Client: My target is a bacterial WYL domain-containing protein: MANHYEIFISAIHGMKQVKITFDSKEKGIIERICIPFDFGQSRRYKDGLDRFHFYDLDSPDGKHNLSILPEQLHGLEIIEIPFEPKDYVNWTPNWIVVRDWGLYS

The starting binder is a nanobody: QVQLVESGGALVQPGGSLRLSCAASGFTFSDYSMRWYRQAPGKEREWVAYISRSGDYTSYEDSVKGRFTISRDDARNTVYLQMNSLKPEDTAVYYCAKSGFYGESDGGISWGQGTQVTVSS

Folding the sequences together gives this model.
Amino acid sequence: MANHYEIFISAIHGMKQVKITFDSKEKGIIERICIPFDFGQSRRYKDGLDRFHFYDLDSPDGKHNLSILPEQLHGLEIIEIPFEPKDYVNWTPNWIVVRDWGLYS
Amino acid sequence: QVQLVESGGALVQPGGSLRLSCAASGFTFSDYSMRWYRQAPGKEREWVAYISRSGDYTSYEDSVKGRFTISRDDARNTVYLQMNSLKPEDTAVYYCAKSGFYGESDGGISWGQGTQVTVSS
């Protein structure tokens, strides 16, 4: 049983950055430093599968949205570096994972 | 209208077992992952268990691992929580939950009314 969902939830609640290791379709296994956003379905994918959604701080091309299937995620580690939701959330969110992010809950 | 109706909550002794059910309607049940949460008096609602839409992937909060099992029956539009080896710390109102879509106005989470589980000697 993968523990990734539990660690992901903990990072959201603690407002901590994460390091992920995942199997990129085009690049093989890579690492990224991210802000954990949510876990669930997205209409951008026809398969209807739940994904981990991140803000990718390491994005080489400035596209920060990163969505990873559980099977693609090989590692998820909390980094003890906090983040402020206001720096990354510029909309009124409607999150699947319950959290207390103040104005950005 | 999305409706989630939990049942099966009861008063049980420590070490006992309960099976919670959540009957779902108003959406295509088989298209969605499902979750259980609980809320103890004076505490925030906390995640307990997750099951993928296919049922092939499950995950549990650390304090319930090995004791609780989430399952689903898509033919009956029902998600279950089998709770074994119950402890006083498991006392809470239990909610099933259906997620929406990430980044959408219909995102977020839909809750049932909850069912009370009380574990007391």

How does it sit?

Consultant: The structures and binding changes here are all computed predictions, not laboratory measurements. Numbering runs sequentially along each chain, without an antibody scheme.

The binder's Trp47, Tyr50 and Ser59 gather around target Tyr5, while its Ser33 and Tyr50 hydrogen-bond to target Asp50. In CDR3, Phe101 lies along target Gln41, Ser42 and Arg43, and Tyr102 rests against target Asp38 and His53. Binder Glu104 and Asp106 form salt bridges with that arginine.

Client: Would the Y32H/E104S mutant outcompete the starting design?

Consultant: Plausibly yes, by prediction, and it becomes the best design so far. CDR1 position 32 only grazes target Gln41 with either side chain, and Ser104 gives up the salt bridge to target Arg43. Elsewhere, binder Ser33 gains hydrogen bonds to target Gln41, which may compensate. Neither substitution can be credited alone.

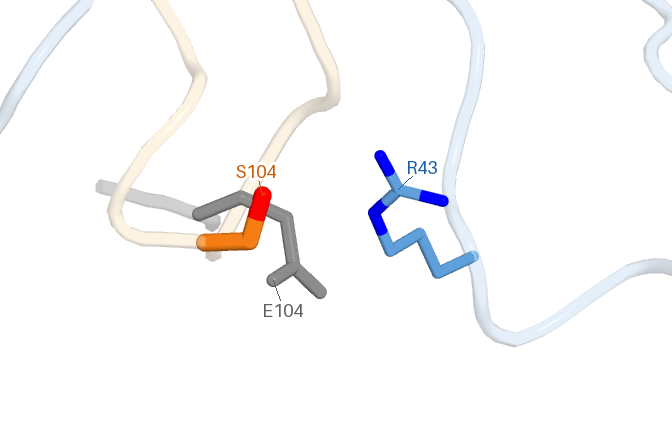
E104S beside target Arg43, with the old side chain gray, the new one orange and target residues blue. Each close-up shows one of several predicted models, with close polar atoms joined by dashes; the description keeps to bonds found in a majority of the models.

Client: Explain what F101G/G107P does to binding.

Consultant: It is predicted to impair binding severely, so it is dropped. No reliable pose emerges. Removing the binder's ring from target residues 41 to 43 could be responsible, as could stiffening CDR3 with proline.

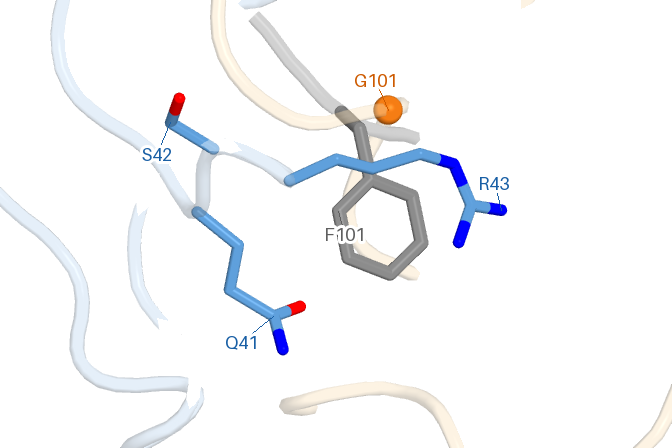
F101G laid onto the earlier design's pose, beside target Gln41, Ser42 and Arg43.

Client: What happens if we go with Y57F?

Consultant: Predicted binding is roughly unchanged, so Tyr57 stays. This CDR2 ring lies against target Leu49 as tyrosine and target Met1 as phenylalanine. Its hydroxyl seems to contribute little.

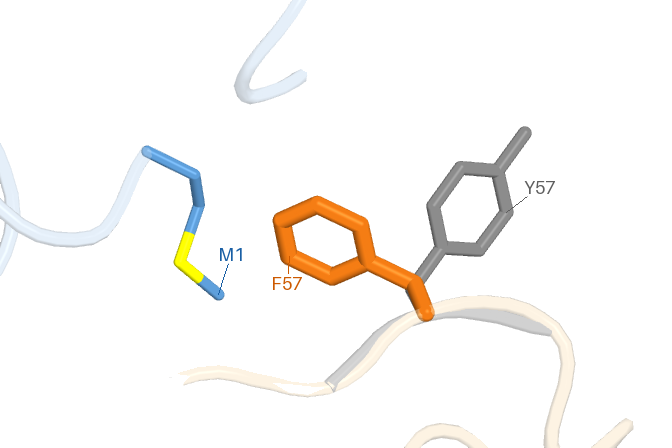
Y57F near target Met1, with the old binder laid onto the new pose.

Client: Suppose someone swaps in H32D/G108F. Is that an upgrade?

Consultant: No, a large predicted downgrade, with no dependable pose. Binder Gly108 shares a backbone hydrogen bond with target Asn94, where a bulky ring may not fit. Aspartate also puts a charge near target Gln41, so either substitution could be at fault.

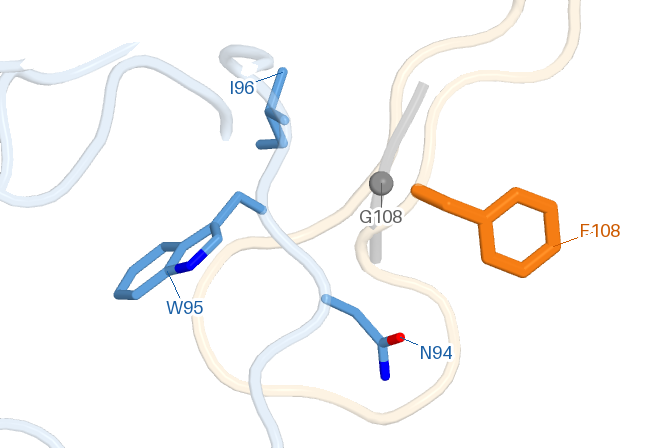
G108F with target Asn94, Trp95 and Ile96.

Client: Would R35I outcompete the best design so far?

Consultant: Yes, it is expected to, and it carries forward. Binder Arg35 by now forms a salt bridge with target Asp50, whereas isoleucine just brushes target Tyr5. The pose shifts, bringing binder Tyr37 against target Val98 and binder Trp47 against target Glu6. A compact nonpolar residue may let the framework settle better.

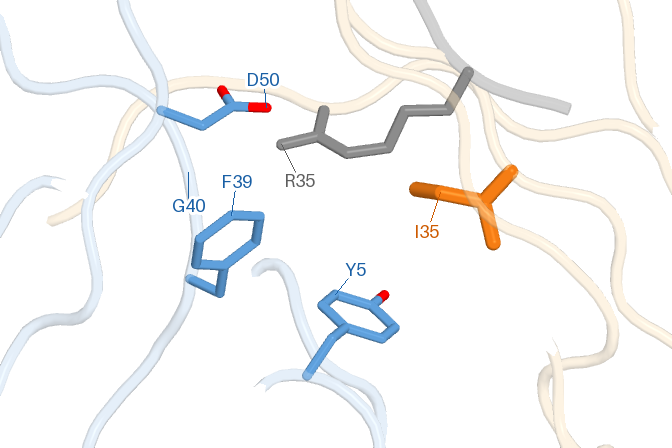
R35I with target Tyr5, Phe39, Gly40 and Asp50.

Client: Explain the effect of I109F.

Consultant: It sharply impairs modelled binding. Ile109 in CDR3 lightly touches target Trp95 and Ile96, and phenylalanine makes similarly faint contact with target Asn94 and Ile96. Distant hydrogen bonds to target Asn3 and Glu6 disappear, suggesting that the larger ring tilts the binder.

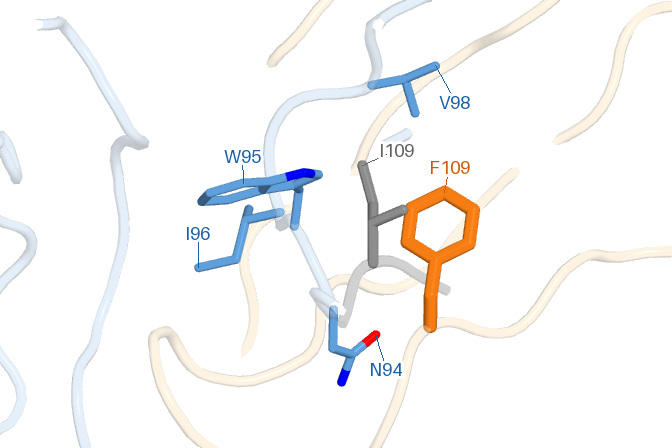
I109F with target Asn94, Trp95, Ile96 and Val98.

Client: What happens to binding with S30R/S59Y?

Consultant: It is predicted to improve, and both substitutions are kept. In CDR2, Ser59 touches target Tyr5 and hydrogen-bonds to target Asn3. Tyrosine loses that bond but covers both Tyr5 and Phe39, an aromatic target patch suited to a ring. Binder position 30 has no lasting contact either way, so Tyr59 is the likelier contributor, though the pair leaves that unproven.

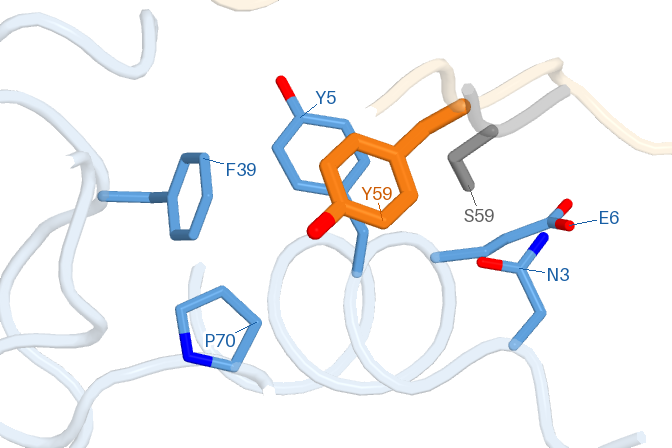
S59Y with target Asn3, Tyr5, Glu6, Phe39 and Pro70.

Client: Would swapping in Y59I be an upgrade?

Consultant: No, the prediction is more of a wash, and Tyr59 stays. Isoleucine covers the same target Tyr5 and Phe39 and adds target Ala2. The patch apparently accepts hydrophobic bulk, aromatic or not.

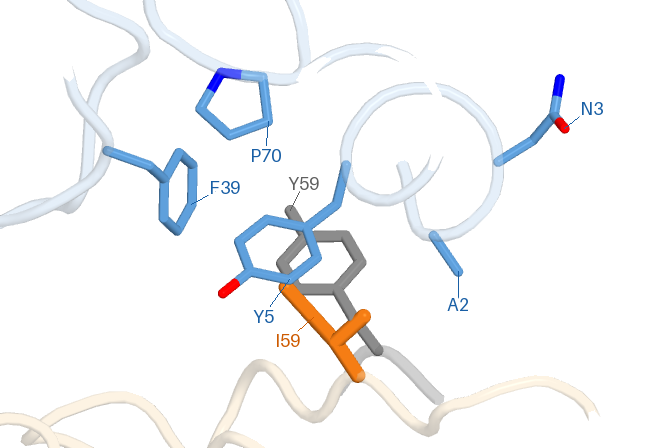
Y59I with target Ala2, Asn3, Tyr5, Phe39 and Pro70.

Client: Would the S33N mutant beat the best design so far?

Consultant: No, it is expected to lose heavily. Asparagine keeps this CDR1 position's hydrogen bond to target Asp50 but loses its backbone bond to target Gln41. Framework backbone bonds to target Asn3 and Glu6 go too. Perhaps the longer side chain pushes the binder out of alignment.

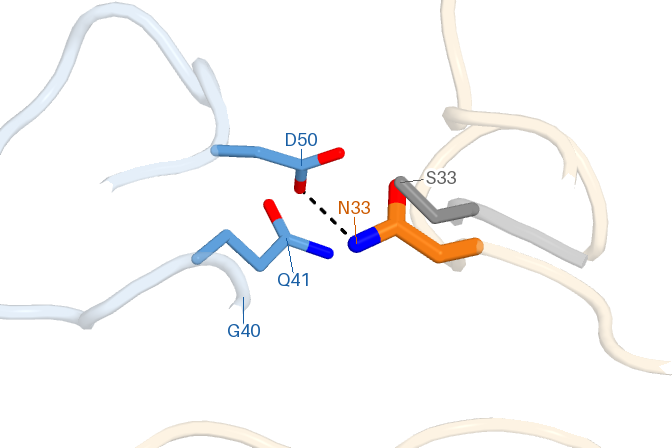
S33N with target Gly40, Gln41 and Asp50.

Client: Explain what G107P does alone.

Consultant: It leaves predicted binding about the same, so Gly107 stays. Both residues only skim target Asn94. Binder Asp106 loses its salt bridge to target Arg43, while the hydrogen bond to Asn94 passes from the backbone of binder Gly108 to that of Ser104. The loop seems able to absorb this rearrangement.

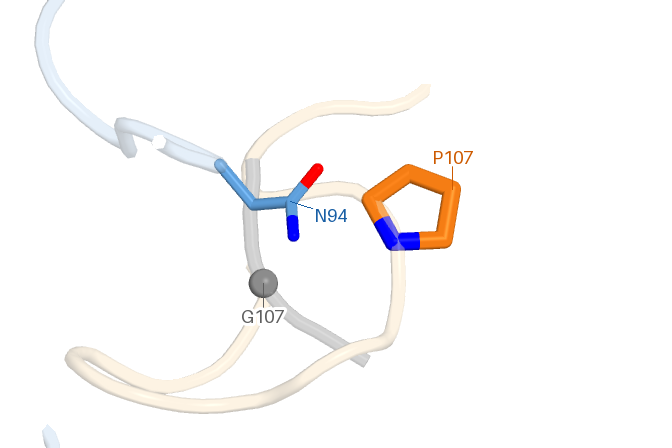
G107P near target Asn94, with the old binder laid onto the new pose.

Client: What if we go with G107Q?

Consultant: Computed binding gets much weaker. Glutamine reaches target Arg43, which glycine does not. The same salt bridge and backbone bond go as with proline, so those losses don't explain the difference. A long side chain may crowd the target's arginine.

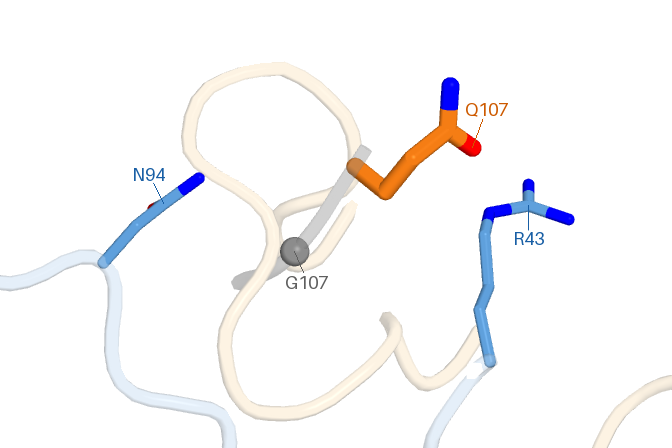
G107Q with target Arg43 and Asn94.

Client: Suppose we put in F101L. Is that an upgrade?

Consultant: No, a predicted downgrade. Leucine still lies along target Gln41, Ser42 and Arg43, but binder Tyr102 loses contact with target Trp95. A flat ring probably covers this stretch, and supports its neighbor, better than a branched chain.

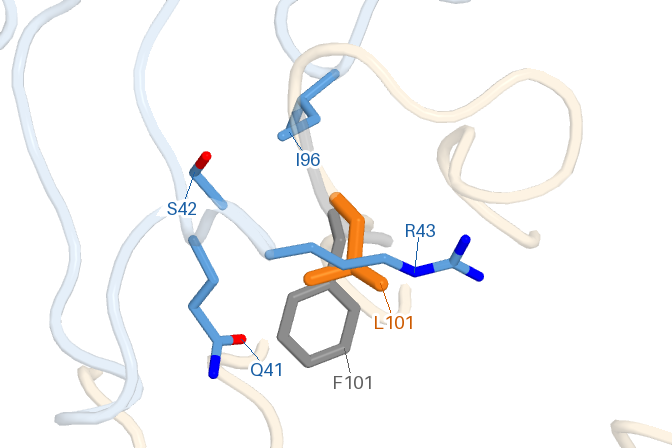
F101L with target Gln41, Ser42, Arg43 and Ile96.

Client: Would F101G alone outcompete the best design so far?

Consultant: No, it is predicted to fall far behind, with no trustworthy pose. Glycine leaves no side chain to cover target residues 41 to 43. Since G107P alone is tolerated, losing this ring probably explains the earlier F101G/G107P result too.

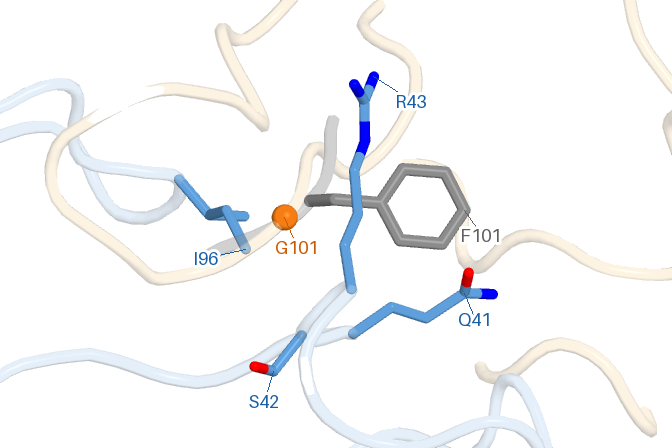
F101G with target Gln41, Ser42, Arg43 and Ile96.

Client: Explain what G100Y/F101Y does.

Consultant: It greatly impairs predicted binding. Binder Tyr101 keeps phenylalanine's contacts. Gly100 sits lightly by target Gln41 and Ile96, whereas Tyr100 presses on target Asn94, and binder Gly108 loses its backbone bond there. Crowding at position 100 is plausible, but the added hydroxyl at 101 could also matter.

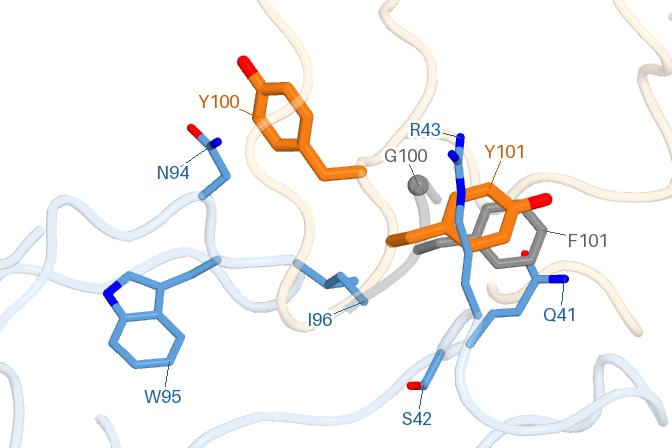
G100Y/F101Y with target Gln41, Ser42, Arg43, Asn94, Trp95 and Ile96.

Client: What happens with Y57T?

Consultant: Modelled binding improves, making this the best design so far. Binder Tyr57 at this point leans on target Pro70, while threonine has no persistent contact. Binder Arg53 gains a hydrogen bond to the backbone of target Gly48, binder Gly100 pairs backbones with target Gln41, and binder Tyr102 reaches target Phe37, though some other contacts go. Since phenylalanine here makes little difference, shedding the ring may be what lets the loops seat better.

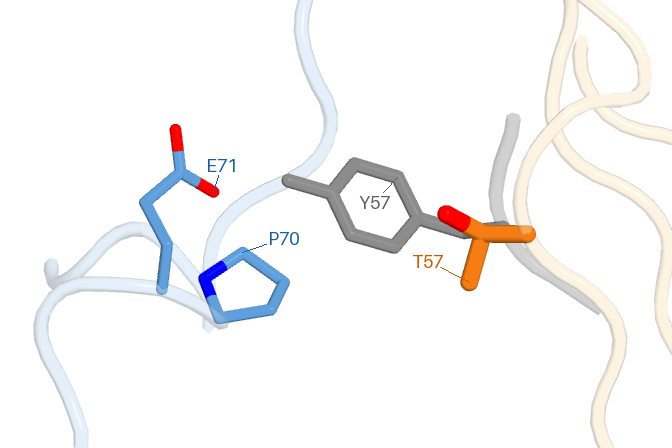
Y57T with target Pro70 and Glu71.

Client: Suppose someone swaps in Y59S/F101V. Would that be an upgrade?

Consultant: No, a steep downgrade in predicted binding. Binder Ser59 keeps target Tyr5 but loses Phe39. Val101 meets the same target residues as phenylalanine with a smaller side chain, and binder Ile109 loses its backbone bond to target Trp95. Both patches probably suffer, but their shares cannot be separated.

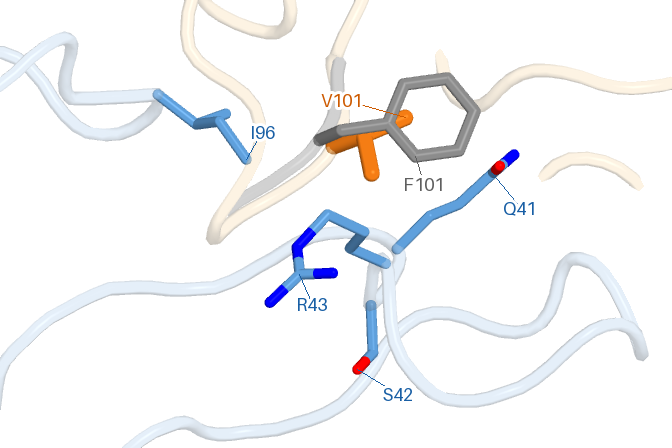
F101V with target Gln41, Ser42, Arg43 and Ile96.

Client: Which design comes out best overall?

Consultant: The one carrying S30R/Y32H/R35I/Y57T/S59Y/E104S. It has a confidently modelled interface and is predicted to bind far better than the start: QVQLVESGGALVQPGGSLRLSCAASGFTFRDHSMIWYRQAPGKEREWVAYISRSGDTTYYEDSVKGRFTISRDDARNTVYLQMNSLKPEDTAVYYCAKSGFYGSSDGGISWGQGTQVTVSS

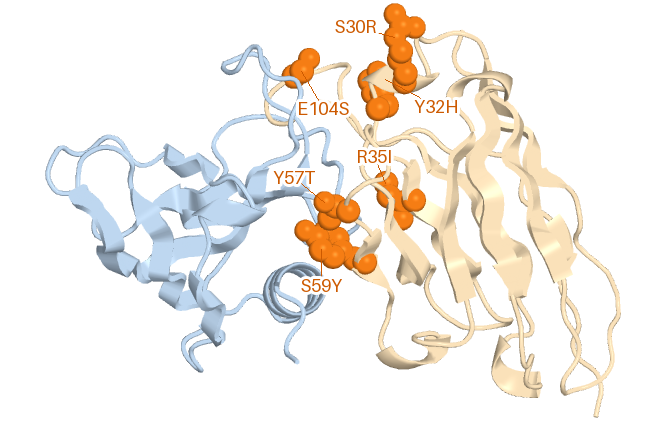
The whole final complex, with the target pale blue, the binder pale orange and side chains that differ from the start as orange spheres.

Client: So what does this target want from a binder?

Consultant: The predictions favor two packing regions. In one, binder Phe101 covers target Gln41 through Arg43, while Tyr102 meets target Phe37, Asp38, His53 and Trp95. In the other, binder Trp47, Tyr50 and a tyrosine or isoleucine at 59 surround target Tyr5. Backbone hydrogen bonds to target Gln41, Asn94 and Trp95 support this packing.

They also favor compact binder side chains nearby: serine at 33 to bond with target Asp50, isoleucine over arginine at 35, and threonine over a ring at 57. Salt bridges appear dispensable.

On the binder, they argue against shrinking Phe101, lengthening Ser33, or placing glutamine at 107 or phenylalanine at 109. Glycine looks safer than a ring at 100 and 108, though that evidence comes only from paired substitutions.